Side-chain replacements in a minibinder against WhiB

The target was WhiB, a transcriptional regulator from Actinomycetota. The sequence used may represent one domain of the protein.

Target sequence: MSQSWRLQAACRGLDPSIFYPSSDAEEDAEPAKAVCEQCPIRQACLEHALTRREKDGIWGGATEKERRRIIRQRRRTA

Starting binder, a helical design of 91 residues: MSRERRAEVVALQIQLMAMFDFMRENGGSPRAERLFEEAYELGRRLLRRGAAAAAAGEEEETPEDARLFREYLRRHRELERLADELARRLQ

Here is the predicted structure of the unmutated complex.
Amino acid sequence: MSQSWRLQAACRGLDPSIFYPSSDAEEDAEPAKAVCEQCPIRQACLEHALTRREKDGIWGGATEKERRRIIRQRRRTA
Amino acid sequence: MSRERRAEVVALQIQLMAMFDFMRENGGSPRAERLFEEAYELGRRLLRRGAAAAAAGEEEETPEDARLFREYLRRHRELERLADELARRLQ
């Protein structure tokens, strides 16, 4: 039984702009992805962004383009 | 909206998601669902406002930012209390 909400997200205290890059180029997203890779609640963050269809920002290490791809892939294998 | 406030909202939004997942896995409730939905949407509004402000170079906190944050934090704290209560019952 996980009480993951007691864990601190790895992005805490960082400049939020790194999670909202001005372009969808992969190198612009890399700093955020490196941070999210270390996050103890990364998967929960990603799953919520998929469920809520977040349109902006990097959530759980995934850009909006990547989140759209994941949703499509899940629909194909459903 | 200041950079510090934006960073705070991002962290709280992620914590909000994790708290709600825990509560849903352990029964949930209509009250928890309602608090999450209201808080989550307020957080999204704050993040949209913060991103727009940063793009425009306008990082001053406005009265509306402060008001929205207070509404957000009130609901966030209430959900945290419910999550803590559930965790105690499961011990």

The site on the target combined helices and loops. It included Trp5 and Arg6 near the N-terminus, the stretch from Cys11 to Ser22, and a later segment bearing His48, Arg52, Glu54 and Trp59. The starting binder lay against it mainly through helix 1, with further contacts from helices 2 and 3.

All structures and binding outcomes here came from computation, and none was measured. Each trial made one replacement in the running best, the most favorable design up to that point.

1. R44Q on the binder lowered predicted binding relative to the starting design. Arg44, in helix 2, had formed a salt bridge with the target's Glu54. Glutamine can make hydrogen bonds but is shorter and uncharged, so losing the ion pair was a plausible cause. The variant could not be placed reliably on the target and was dropped.

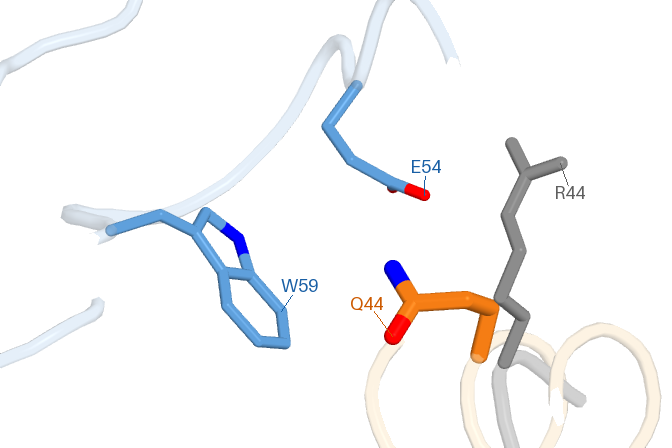
R44Q near target Glu54 and Trp59, with the old side chain in gray, the new one in orange and the target's residues in blue. Here and below, any dashes link polar atoms that lie close in one sampled model; only those that persist from model to model count as bonds in the text.

2. Following Y40E, the target was predicted to be bound less well than by the running best. The binder's Tyr40, in helix 2, had rested against target Arg52 and hydrogen-bonded to Glu54. Glutamate removed the ring and may have brought a negative charge too near Glu54. No dependable pose emerged, and tyrosine stayed.

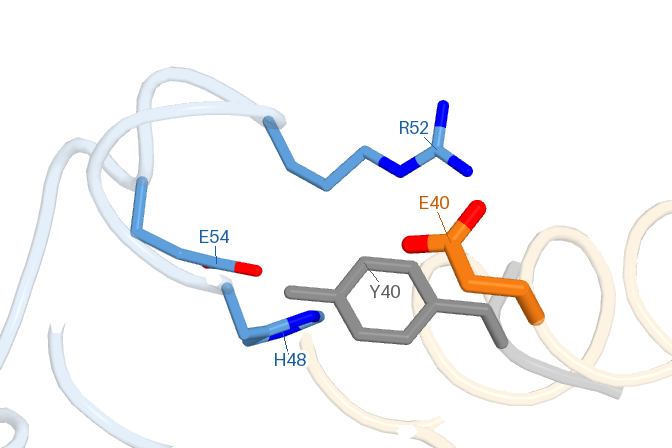
Y40E beside target His48, Arg52 and Glu54.

3. According to the prediction, R6I made the binder worse at holding the target. The binder's Arg6, in helix 1, had leaned on target Pro16. Isoleucine might seem a natural partner for proline, but it lacks arginine's reach and polar tip. With the variant's placement uncertain, the contacts could not settle the cause. Arginine was kept.

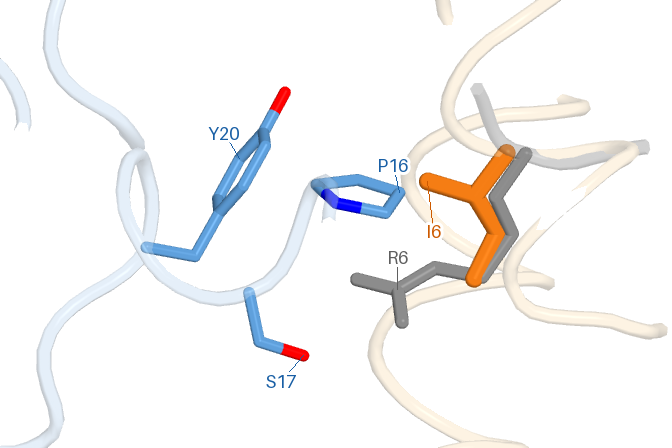
R6I laid onto the earlier design's pose, near target Pro16, Ser17 and Tyr20.

4. The binder with A11M was expected to bind far more avidly than the running best. Ala11, in helix 1, had touched target Arg12, whereas methionine reached Cys11, Pro16 and Phe19, probably filling a nonpolar patch that a methyl group could not. The pose also shifted. The binder's Arg3 gained packing against target Tyr20 and hydrogen bonds to the backbone of Tyr20 and Pro21. Meanwhile, binder Arg6 left target Pro16, and binder Ile14 left target Ala9 and Ile41. The benefit may therefore have come partly from the new seating. This design became the running best.

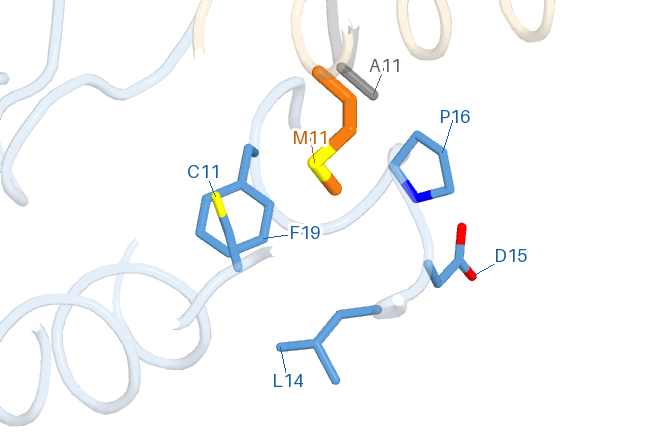
A11M with the old binder laid onto the new pose, among target Cys11, Leu14, Asp15, Pro16 and Phe19.

5. With F22W, the binder was modelled as binding the target more tightly. Phe22, in helix 1, had packed against the target's Trp5. Tryptophan kept that contact and added Gln8, suggesting that its larger ring covered more of the target's N-terminal helix. The replacement was carried forward alongside A11M.

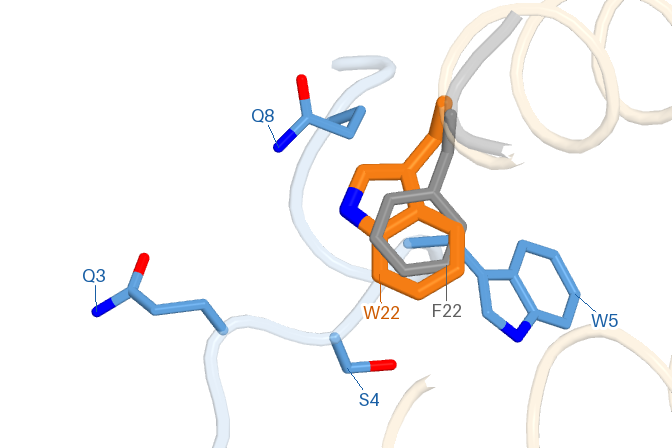
F22W beside target Gln3, Ser4, Trp5 and Gln8.

6. M19F left predicted affinity diminished versus the running best. Both the old methionine and the new phenylalanine in helix 1 lay against target Trp5, so the contacts alone did not explain the decline. A flexible chain may have fitted that tryptophan better than a rigid ring. Methionine remained.

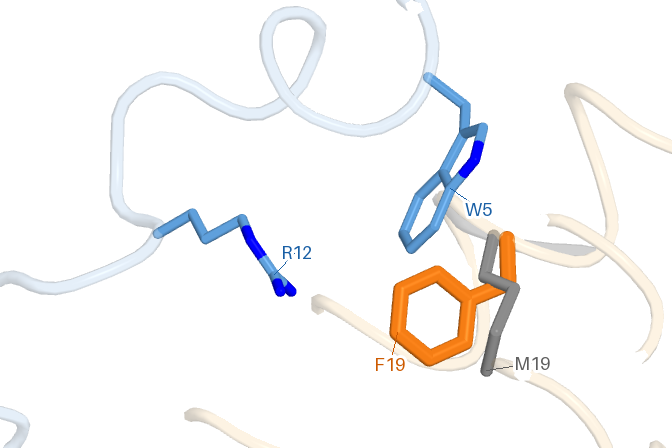
M19F near target Trp5 and Arg12.

7. I14M on the binder left predicted binding about level with the running best. Ile14, in helix 1, had by now settled against target Trp59. Methionine kept that partner and added target Phe19, while the binder's Met11 picked up target Leu14. Either nonpolar side chain apparently served, and the extra contacts brought no clear advantage. Isoleucine was retained.

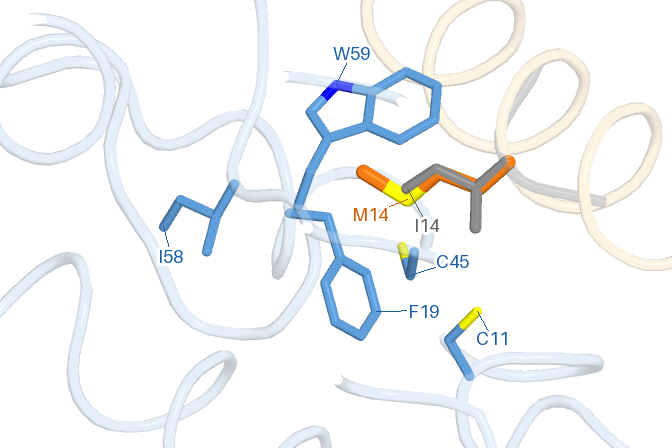
I14M among target Cys11, Phe19, Cys45, Ile58 and Trp59.

8. After R44K, the target was expected to be bound less well than by the running best. In the current pose, binder Arg44 donated a hydrogen bond to the backbone of target Arg52. Lysine kept the positive charge but found no lasting partner. Taken with R44Q, this suggested that arginine's long reach and guanidinium group mattered beyond charge alone. Lysine was not adopted.

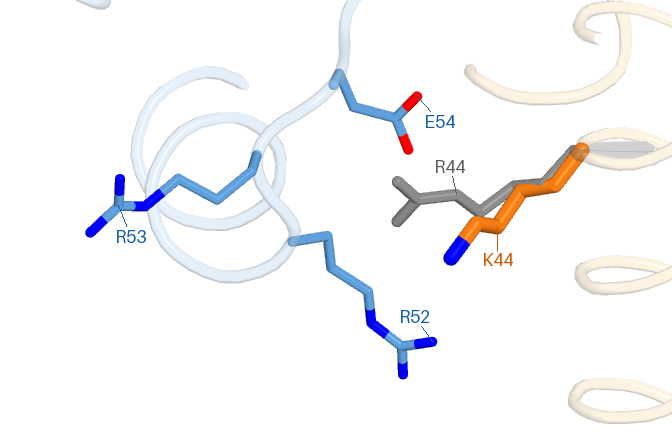
R44K near target Arg52, Arg53 and Glu54.

9. By the prediction, E80K made the binder much worse at holding the target. Glu80, in helix 3, had packed against target Trp5 and formed a salt bridge with the target's Arg6. Lysine preserved only the packing. Reversing the charge probably turned attraction to that arginine into repulsion, and the variant was set aside.

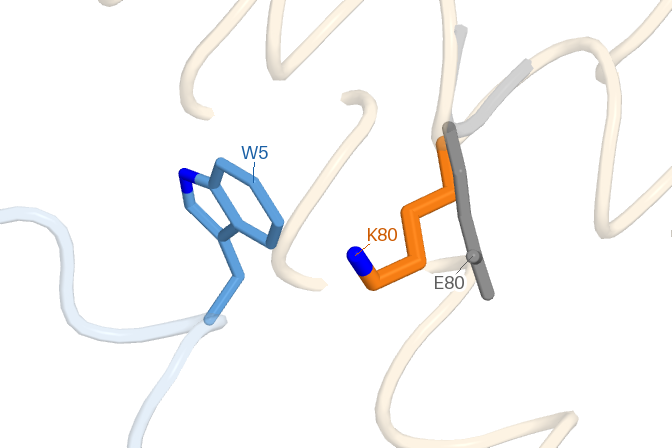
E80K with the old binder laid onto the new pose, beside target Trp5.

10. The binder with E37Y was predicted to bind far less avidly than the running best. Glu37, in helix 2, had been paired with target Arg52 in a salt bridge. An aromatic ring can stack against arginine, but here it apparently could not stand in for the negative charge. The modelled complex had no trustworthy arrangement, and glutamate stayed.

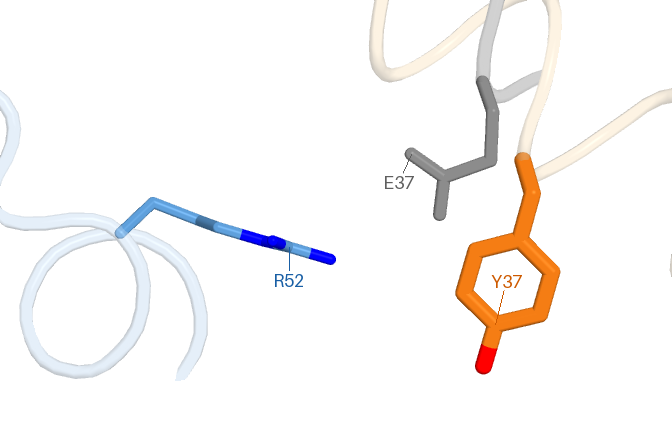
E37Y beside target Arg52.

11. With R3M, the binder was computed to bind more loosely. Arg3, at the start of helix 1, had hydrogen-bonded to the backbone of target Tyr20 and Pro21 while packing on Tyr20 and Ser22. Methionine kept the packing, but its side chain cannot donate hydrogen bonds. A new contact between binder Val10 and target Gly57 seemingly did not compensate, so arginine was kept.

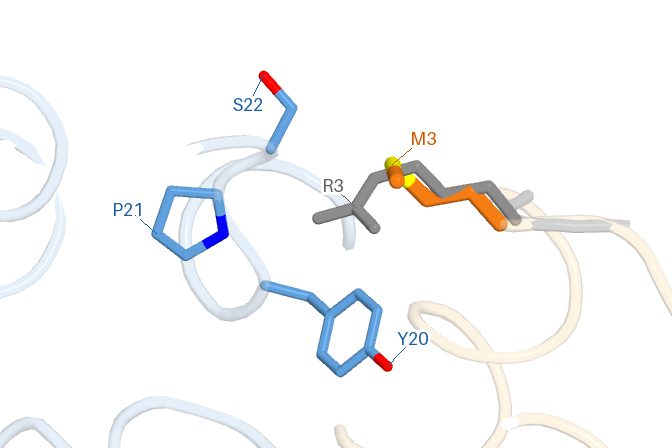
R3M beside target Tyr20, Pro21 and Ser22.

12. Under M17I, predicted affinity fell far below that of the running best. Met17, in helix 1, had nestled against target Cys45 and His48. Isoleucine is also hydrophobic, but it is shorter and branches close to the backbone, which may have spoiled the fit. The variant's position on the target was unresolved, and it was discarded.

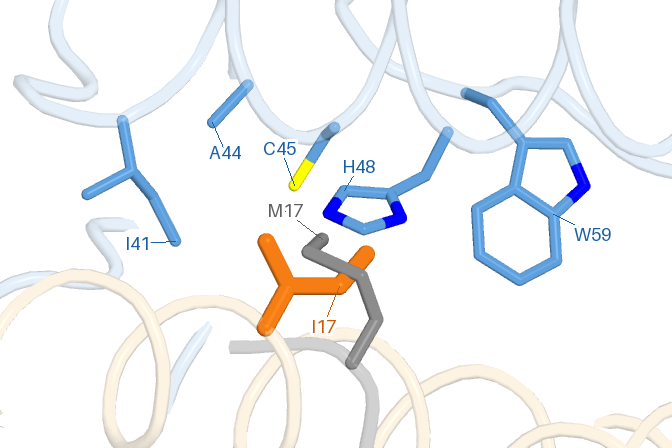
M17I among target Ile41, Ala44, Cys45, His48 and Trp59.

13. Y40F on the binder sent predicted binding sharply down. Tyr40 now hydrogen-bonded to target His48 and Glu54 and packed against His48 and Arg52. Phenylalanine lacks only the hydroxyl, yet no convincing pose was found. Together with Y40E, this suggested that neither a bare ring nor an acidic group could substitute for a hydroxyl held in place by a ring. Tyrosine again stayed.

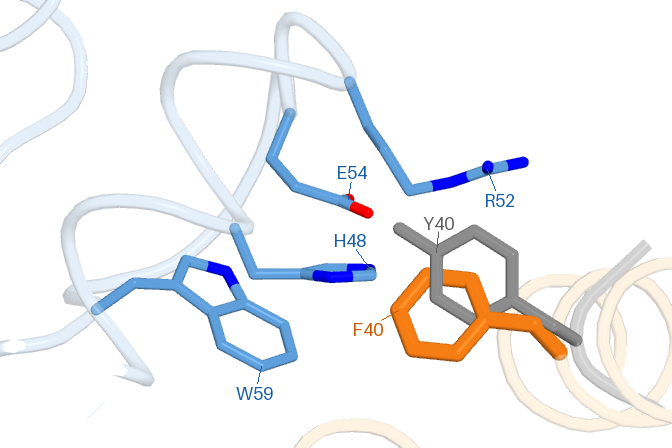
Y40F among target His48, Arg52, Glu54 and Trp59.

14. Following E37D, the target was predicted to be bound less well than by the running best. Aspartate kept the charge of binder Glu37 but lost the salt bridge to target Arg52 and made no persistent contact, probably because it is one methylene shorter. Binder Met11 gained a contact with target Leu14, but the replacement was not kept. With E37Y, the result implied a need for both charge and length.

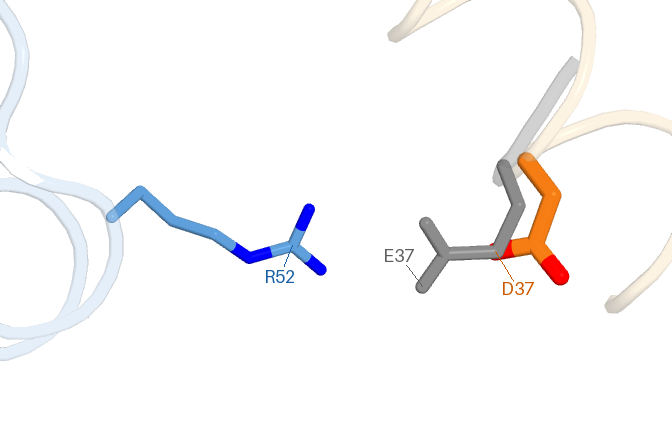
E37D beside target Arg52.

15. According to the prediction, M19E made the binder much worse at holding the target. Binder Met19 had lain on target Trp5, whereas glutamate packed and formed a salt bridge with the target's Arg6. The binder's Asp21 gained target Trp5 and its Trp22 gained target Arg6. However, Trp22 lost target Gln8, and binder Glu80 and Ala83 both lost Trp5. The new ion pair apparently did not repay the disturbed packing. As with M19F, methionine was retained.

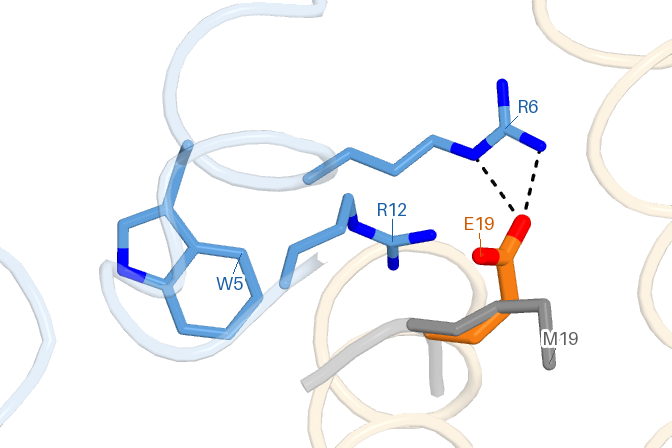
M19E near target Trp5, Arg6 and Arg12.

16. The binder with Q13K was expected to bind more avidly than the running best. Gln13, in helix 1, had packed against target Trp59. Lysine preserved that contact and added a salt bridge to Glu54, so its hydrocarbon stem and charged tip probably both found suitable partners. Although binder Arg44 lost its hydrogen bond to the backbone of target Arg52, this design became the running best.

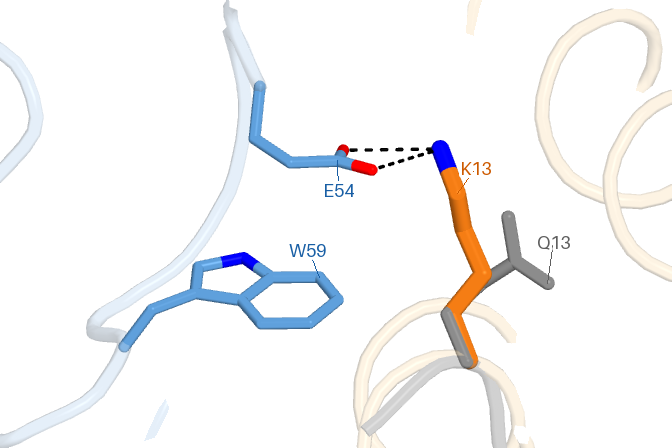
Q13K beside target Glu54 and Trp59.

17. With V10W, the binder was modelled as binding far more loosely. Val10, in helix 1, had touched target Tyr20 and Asp56. Tryptophan contacted Cys11, Pro16, Phe19, Tyr20 and Trp59, but the pose shifted. Binder Arg3 gave up its backbone hydrogen bond to target Tyr20 and its packing on Tyr20 and Ser22, pairing instead with Asp15, while binder Met11 gained target Arg12. The bulky ring probably pushed the helix out of a better seat, and valine was kept.

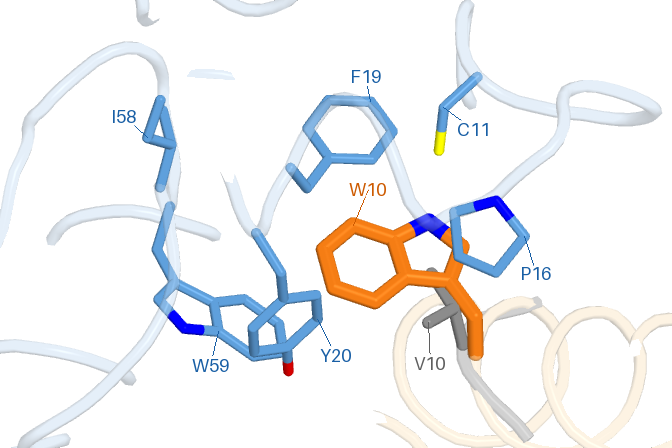
V10W with the old binder laid onto the new pose, among target Cys11, Pro16, Phe19, Tyr20, Ile58 and Trp59.

The best design overall was the one from trial 16, carrying A11M+Q13K+F22W. It was predicted to bind far better than the starting design, and its interface was modelled with confidence.

Final binder sequence: MSRERRAEVVMLKIQLMAMFDWMRENGGSPRAERLFEEAYELGRRLLRRGAAAAAAGEEEETPEDARLFREYLRRHRELERLADELARRLQ

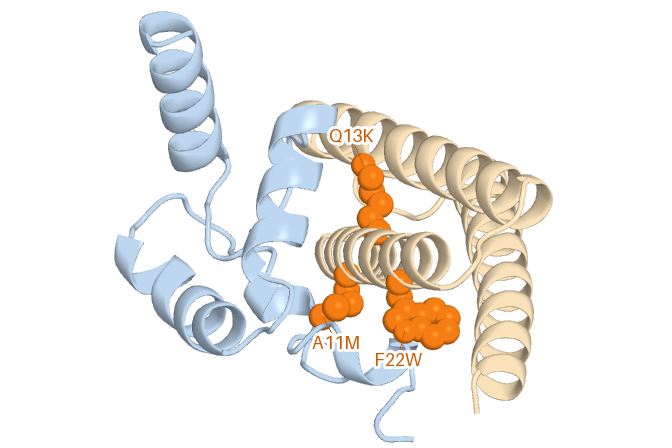
The final complex, with the target in pale blue, the binder in pale orange and the side chains that differ from the start as orange spheres.

Against this target, the predictions favored well-fitted nonpolar side chains along binder helix 1. Methionine at position 11, facing target Cys11, Pro16 and Phe19, brought the one large gain. Methionine was also preferred at 17, against target Cys45 and His48, and at 19, against target Trp5. Tryptophan at 22 covered target Trp5 and Gln8. Position 14 accepted isoleucine or methionine beside target Trp59, while position 10 did better with compact valine than with tryptophan.

Among polar contacts, the predictions favored side chains with the right reach as well as the right chemistry. These were binder Arg3 for the target backbone at Tyr20, Lys13 for target Glu54, Glu37 for target Arg52, and Tyr40 with its hydroxyl for target His48 and Glu54. Glutamate was preferred to lysine at binder position 80, near target Trp5 and Arg6. Arginine was also preferred at binder positions 6 and 44 when tested, although Arg44 had no steady contact in the final complex.

The predictions argued against removing the hydrogen-bonding groups at binder positions 3 and 40, shortening or neutralizing the acid at 37, branching at 17, a ring or an acid at 19, bulk at 10 and positive charge at 80. Added contacts were favored only where the surrounding fit was good, and even conservative replacements often lowered predicted binding.